# Mutations in a minibinder for a CoA-binding domain-containing protein

The target is a CoA-binding domain-containing protein. Its binding site combines exposed loops with helical surfaces and is rich in arginine.

Target sequence: MIERVVRGMRTVAVVGASASPDRPSHQVARYLLDRGVDVVAVNPNLDELFGRPAYPTLLALPGPVDVVDVFRRPEAVPTIAEQAVALGAGALWLQFGVISEEGARIAAEGGLDVVVDRCLKVEHALLR

Starting 73-residue binder: DEPPFLPEDSEEYKEIKAKFEELYKELLEAYEKGSEKAKVIAERFKEYLRNHGARVNMNKLLERIFDLIDKVQ

Co-folded model of the target and the binder:
């Protein structure tokens, strides 16, 4: 599953993306963008990231995404999973330390691939 | 808020850094000698990276590690 998701991803929404360069979300977003992935930042406290528009929620995105990559507290994940399902995303990716059984269940029941407690950057780097 | 990187002054950070440097030296030596053991070391390194690589803010070191592993494969 992980290999399929990573090799097939062209558009990734980074939920909880940060403007602070020393945050994991910022570095993963930077990494993916530098490797040709279409990265969209989702954070209600950002207007832009890397010179590109940021969006307040997944539901505000201009189109569907292949992967919803989550850097948020576990309590926020069920709502994000519901939005990812409604958006028609291909996968819900919960980054390292982000563990929500309810959020994972919502996404899986909605037909999404689900990855928990892994880093999209590390997995991408190791598949090349 | 997102889970942060391990603090640089933490014991866990130092252990991970030391392990990265140990495995990197071991892999580089095996690779330069053309040893068949390089692939075994690389697979061990990959597993360590999957479990620990996202916990630390070590982008330059990680990039060199990923590059070396790729050369071995």
């Amino acid at each position: 599953m992980i290999e399929r998701v990573v090799r097939g991803m062209r558009t990734v929404a980074v939920v909880g993306a940060s403007a602070s360069p020393d945050r994991p979300s910022h570095q993963v977003a930077r990494y993916l963008l530098d490797r040709g992935v279409d990265v969209v930042a989702v954070n209600p406290n950002l207007d832009e990231l890397f010179g590109r528009p940021a969006y307040p929620t997944l539901l505000a995105l201009p189109g569907p995404v292949d992967v919803v990559d989550v850097f948020r507290r576990p309590e926020a994940v069920p709502t994000i999973a519901e939005q990812a399902v409604a958006l028609g995303a291909g996968a819900l990716w919960l980054q390292f330390g982000v563990i929500s059984e309810e959020g994972a269940r919502i996404a899986a029941e909605g037909g999404l691939d689900v990855v928990v407690d892994r880093c999209l950057k590390v997995e991408h780097a190791l598949l090349r | 808020d997102e889970p942060p990187f391990l603090p640089e002054d933490s014991e866990e950070y130092k252990e991970i850094k030391a392990k990265f440097e140990e495995l990197y030296k071991e892999l580089l030596e095996a690779y330069e000698k053309g040893s068949e053991k390089a692939k075994v070391i690389a697979e061990r390194f990959k597993e360590y990276l999957r479990n620990h690589g996202a916990r630390v803010n070590m982008n330059k070191l990680l990039e060199r590690i990923f590059d070396l592993i790729d050369k071995v494969q």

The binder's N-terminal loop lies against target residues D22 to Q27 and F71. Its second helix meets target F96, C119, E123 and L126, and its third meets Q27, K121, A125 and L126. All structures and binding effects here are model predictions, and experiments might show otherwise.

Each design is compared with the parent sequence, meaning the best design up to that point. All mutations are in the binder.

## K60E

The K60E variant, built from the starting sequence, is predicted to be the stronger binder. Neither side chain at this third-helix position touches the target consistently. Elsewhere, binder D70 gains contact with target R128, while binder E2 loses its salt bridge to R23. Added negative charge may suit the basic site, though no direct contact explains the gain. K60E is carried forward.

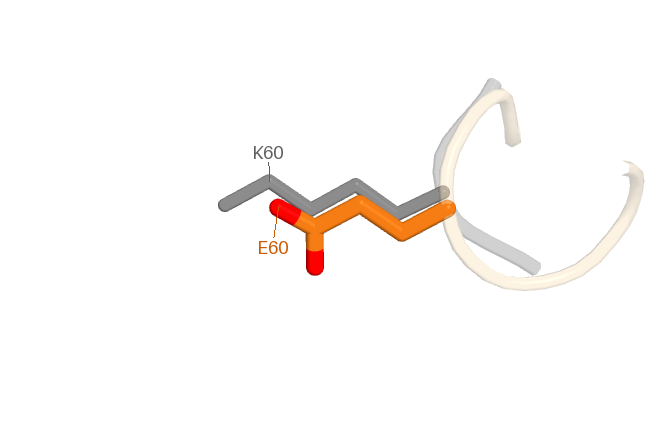
Position 60 in K60E, with the old side chain gray and the new one orange; target residues, blue in the close-ups, are too distant to appear here. Here and below, any dashes link polar atoms that lie close in one sampled model; the description keeps to bonds found in a majority of the models.

## P3H, E22K and N59D

This combination is likely a major setback. In the binder's loop, H3 reaches target G97, V98 and the backbone of R72, while E2 loses its hold on R23 and P24. Binder D59 trades hydrogen bonds with Q27 and K121 for a K121 salt bridge, and position 22 stays off the interface. The shifted loop or the added positive charge could be responsible.

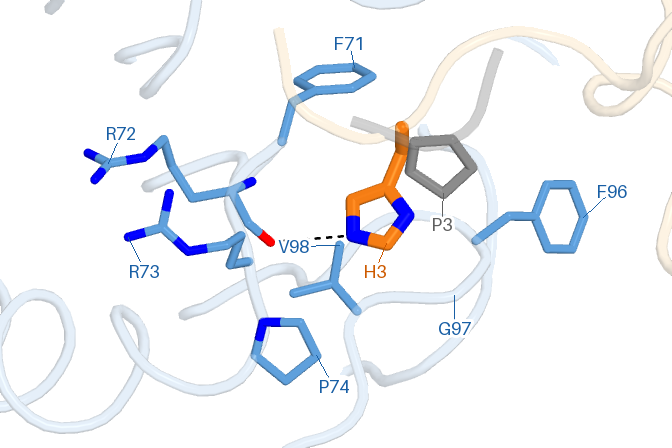
P3H with target R72, G97, V98 and their neighbors.

## F5I, N59F and E63N

For predicted binding, these mutations are strongly detrimental, and no reliable complex emerges. In the parent sequence, F5 rests on target D22, R23, P24 and Q27, N59 hydrogen-bonds to Q27 and K121, and E63 pairs with R35. The design removes an aromatic ring and polar partners together, so their effects cannot be separated.

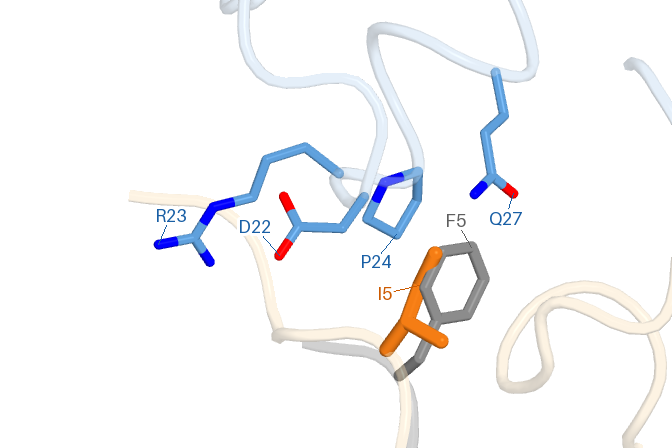
F5I with target D22, R23, P24 and Q27.

## E2S, K46P and R50A

This variant is predicted to bind far more weakly, and its placement is uncertain. Serine shortens the side chain lying along target R23 to S25 and F71. Binder K46 and R50 normally cover L126, with R50 also pairing with E123. Alanine cannot form that salt bridge, and proline may distort the second helix.

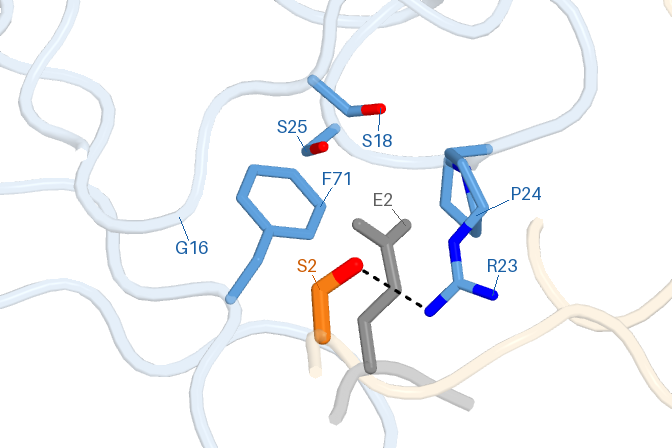
E2S with target R23, P24, S25, F71 and nearby residues.

## E2V, F5Y and E63I

These changes are likely a large step backward. Binder V2 touches target F71 and R72 but lacks the glutamate's hydrogen bonds to R23 and S25. Y5 keeps most of the phenylalanine's contacts, except R23. I63 gives up the salt bridge to R35, so the loss may reflect weaker ties to both arginines.

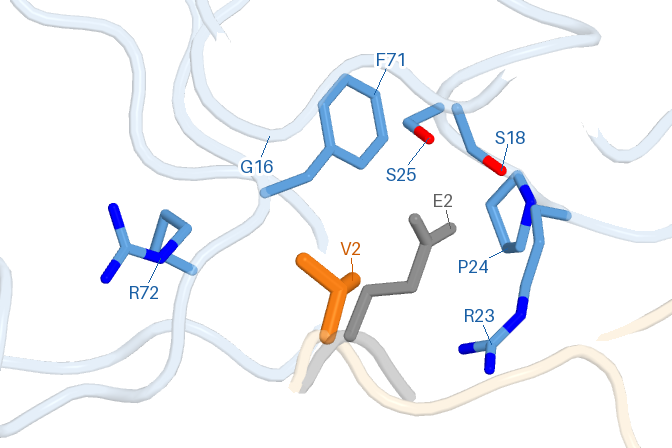
E2V with target R23, S25, F71, R72 and their surroundings.

## P4D, L49I and E63I

Modelled binding suffers greatly from this set. Binder D4 gains a salt bridge to target R23, where proline only grazed it, but E2 loses contact with P24 and F5 with D22. Position 49 stays peripheral. I63 again lacks the R35 salt bridge, a plausible cost that the new charge pair does not offset.

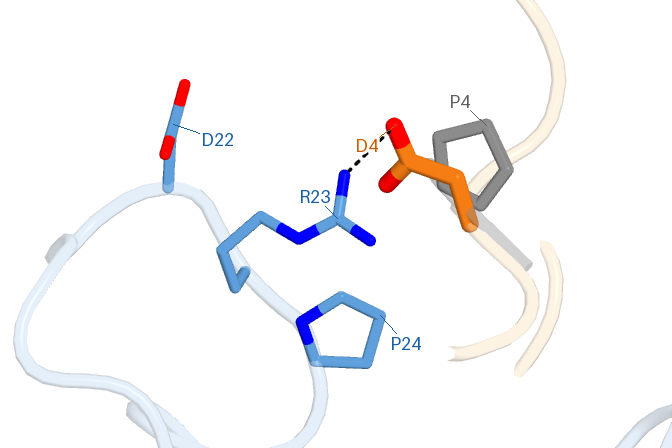
P4D with target D22, R23 and P24.

## F5I, R55K and N59F

The resulting binder is predicted to be much weaker, with no dependable docking arrangement. The mutations alter the contacts of binder F5 with the target's D22 to Q27 stretch, R55 with F96, and N59 with Q27 and K121. F5I and N59F have now appeared together in two poor designs, which casts suspicion on the pair without singling out either.

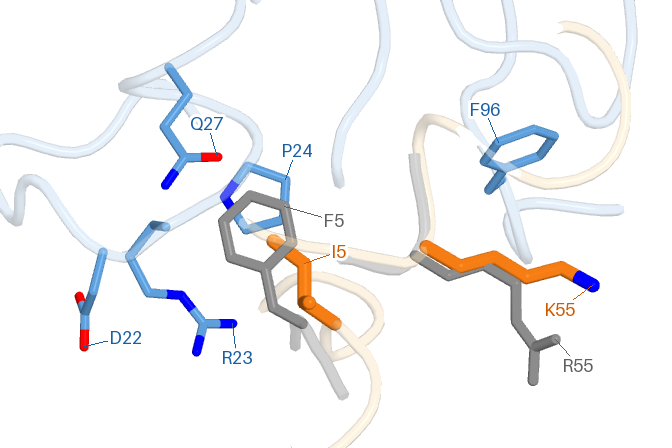
F5I and R55K with target D22, R23, P24, Q27 and F96.

## F5Y, L49I and I65Y

This trio is likely a severe setback, and the model cannot settle on a bound position. Tyrosine adds a hydroxyl to the ring beside target P24. Binder L49 only skims V122 and L126, and I65 has no lasting target contact, so changing them might disturb the binder's own helix packing.

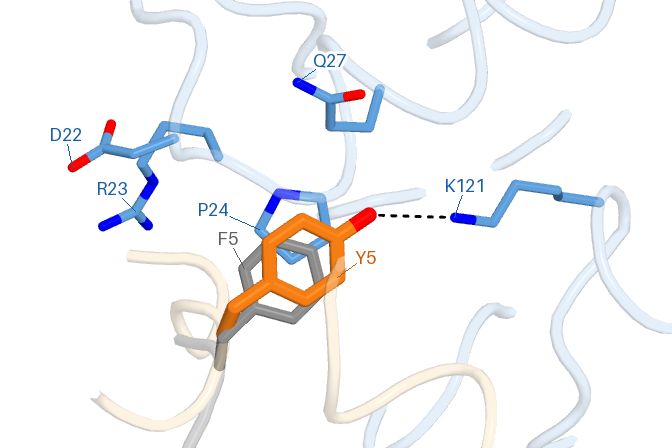
F5Y with target D22, R23, P24, Q27 and K121.

## E2P

As far as predicted binding goes, E2P is neutral. Proline gives up the hydrogen bonds to target R23 and S25 and instead sits against F71, R72 and V98. The new packing may compensate, which suggests that glutamate is replaceable here. The parent sequence keeps E2.

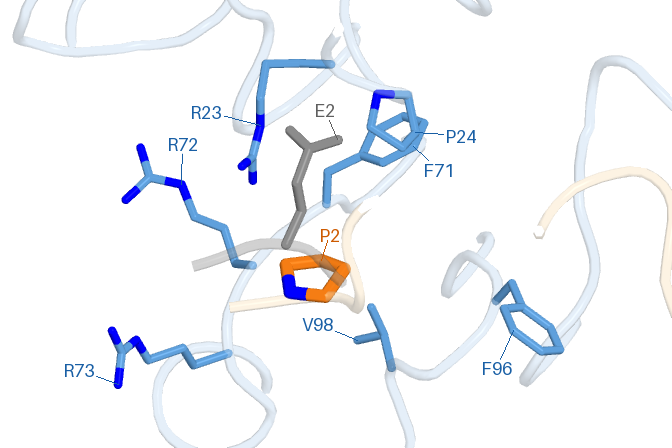
E2P with target R23, F71, R72, V98 and adjacent residues.

## D1E, E2L and K46Y

This design is expected to bind far less well than the parent sequence and yields no trustworthy complex. Binder D1 only brushes target R73, leucine cannot reproduce the side-chain hydrogen bonding of E2, and tyrosine puts a bulky ring where K46 meets L126. Since E2P is tolerated, lost hydrogen bonds alone seem an insufficient explanation.

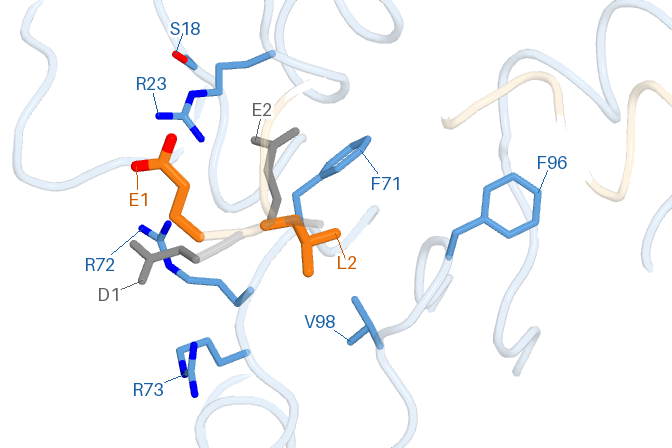
E2L and D1E with target R23, F71, R72, R73 and nearby residues.

## P4E, G53A and R55K

Together, these mutations are likely a wash. Binder E4 forms a salt bridge to target R23, A53 stays marginal to V122, and K55 rests on F96 as arginine did. Binder D1, P3 and A54 gain contacts with R73, V98 and F96, respectively, while E2 loses P24. The extra contacts bring no clear benefit, and the set is not retained.

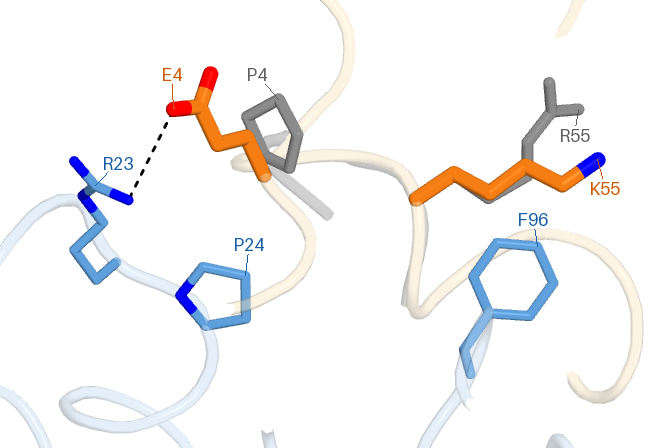
P4E and R55K with target R23, P24 and F96.

## G53A, N59D and F66Y

In the model, this set is beneficial to binding. Binder D59 replaces the hydrogen bonds of asparagine with a salt bridge to target K121. Y66 keeps the packing on A125 and L126 and extends it to R128. A53 remains at the edge of V122 but may steady the helix, and its neighbor A54 gains contact with F96.

N59D and G53A each appeared earlier in sets that brought no gain, so no single mutation can take the credit. All three are carried forward.

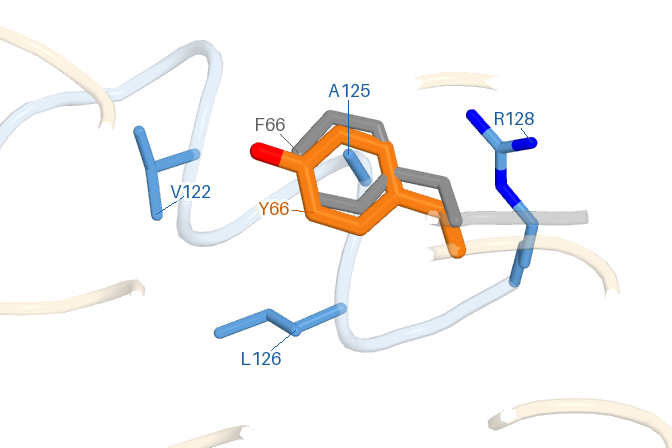
F66Y with target V122, A125, L126 and R128.

## P3H, R55L and D70Y

Built on the updated parent sequence, this variant is predicted to bind more strongly. Binder H3 makes only glancing contacts, now including target F96 and G97. L55 takes over from arginine against F96, and Y70 from aspartate against R128. Leucine plausibly suits the nonpolar ring, while tyrosine offers arginine a broad face, though the largely unchanged contacts leave the cause open. All three enter the parent sequence.

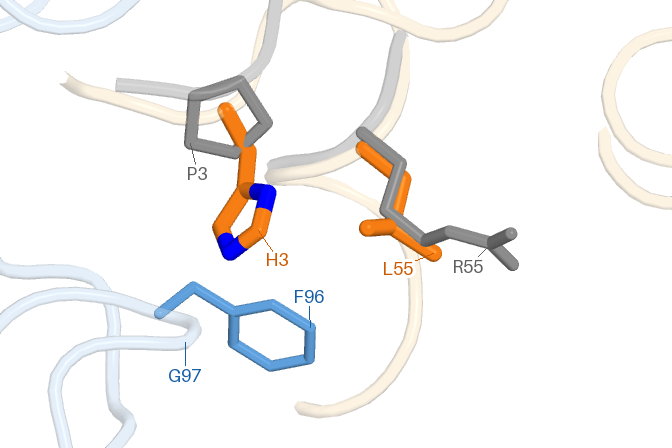
P3H and R55L with target F96 and G97.

## E63R

E63R is likely a setback. Binder E63 now bridges target R35 and R128, whereas arginine finds no stable partner, and Y66 also loses R128. New contacts from binder L49 to L126 and N51 to R118 do not make up the difference. This single change supports a preference for negative charge between the target's arginines, consistent with the poor designs containing E63N or E63I.

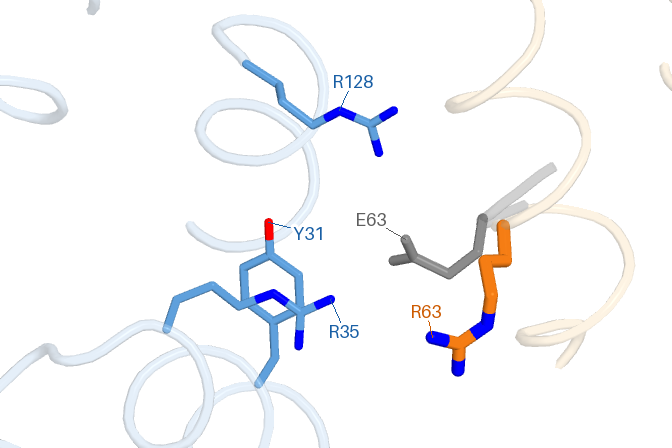
E63R with target Y31, R35 and R128.

## D1N, L55Y and Y66W

These substitutions are highly detrimental to computed binding. Binder N1 lacks the salt bridge that D1 now makes with target R73, while Y55 still meets F96. W66 keeps A125 and L126 but loses R128, as does binder E63. Weaker engagement of the arginines at both ends of the site may account for the decline.

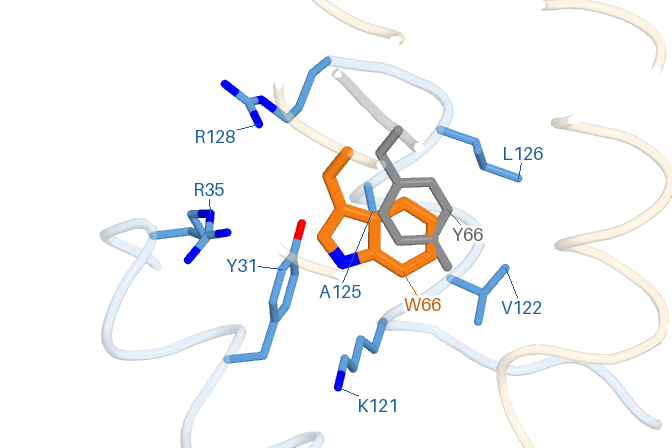
Y66W with target A125, L126, R128 and surrounding residues.

## F5E, I69V and Q73N

This variant is predicted to be by far the weaker binder. Binder E5 hydrogen-bonds to target Q27 but loses the ring's packing across D22, R23 and P24. The binder's E2–R23, L55–F96 and N57–Q27 interactions weaken or vanish too. Positions 69 and 73 have little or no target contact, so removal of the ring is the most plausible cause, although it is not isolated.

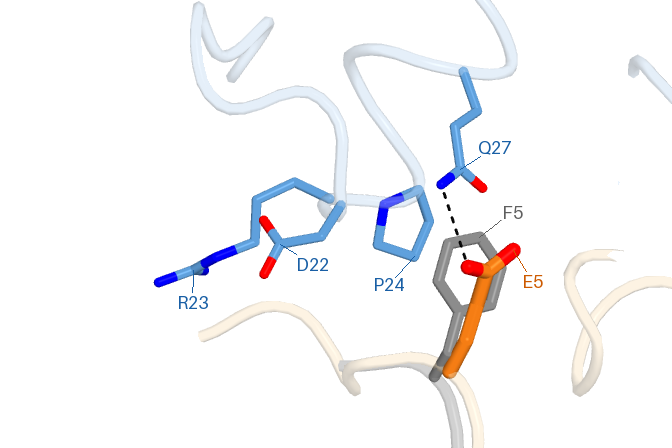
F5E with target D22, R23, P24 and Q27.

## L55R, Y66F and Y70D

Restoring these starting residues is likely a step backward. Binder R55 still meets target F96, F66 meets A125, L126 and R128, and D70 meets R128. The contacts therefore do not explain the loss, but the result supports L55, Y66 and Y70 as a group.

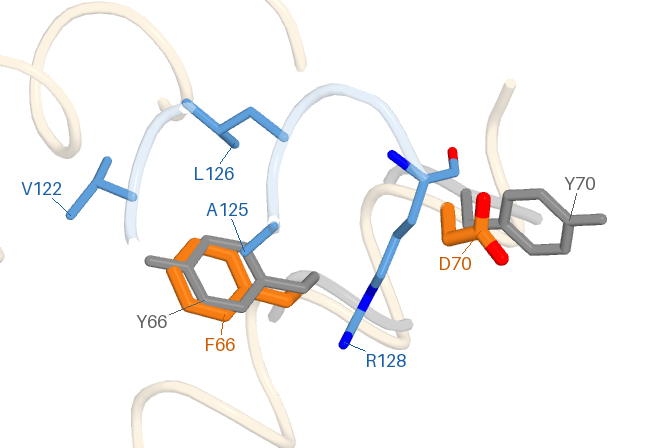
Y66F and Y70D with target V122, A125, L126 and R128.

## Final design and target preferences

The best design carries P3H, G53A, R55L, N59D, K60E, F66Y and D70Y. It is predicted to bind far better than the starting sequence, with a confidently modelled interface.

Final sequence: DEHPFLPEDSEEYKEIKAKFEELYKELLEAYEKGSEKAKVIAERFKEYLRNHAALVNMDELLERIYDLIYKVQ

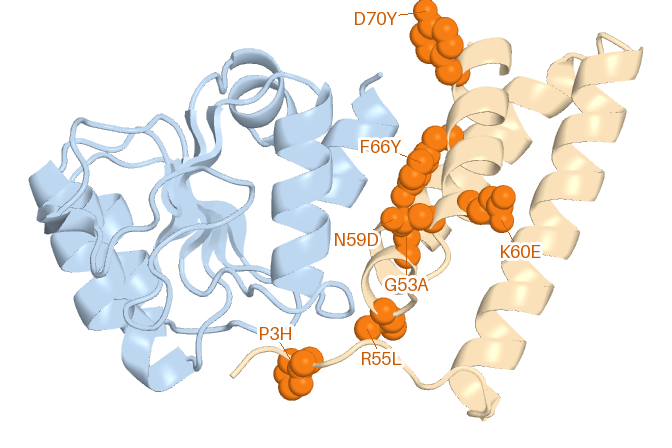
The final complex, with the target pale blue, the binder pale orange and side chains that differ from the start as orange spheres.

The predictions favor acidic binder residues facing the target's basic groups: D1 at R73, D59 at K121, E63 at R35 and R128, and D67 at R128. Position 63 has the most direct support, and E60 helps without a direct contact. The opposite pairing joins binder R50 to target E123, while N57 supplies a hydrogen bond to Q27.

For packing, the predictions favor binder F5 over target P24, A54 and L55 against F96, K46 and R50 over L126, and Y66 and Y70 around R128. Position 2 accepts either a hydrogen-bonding glutamate or a proline that packs differently.

Positive charge at binder position 63 is best avoided. Replacing F5 or K46, removing the acid at 1 or 63, and placing phenylalanine at 59 or tryptophan at 66 all accompany large predicted losses, though only in combination with other mutations.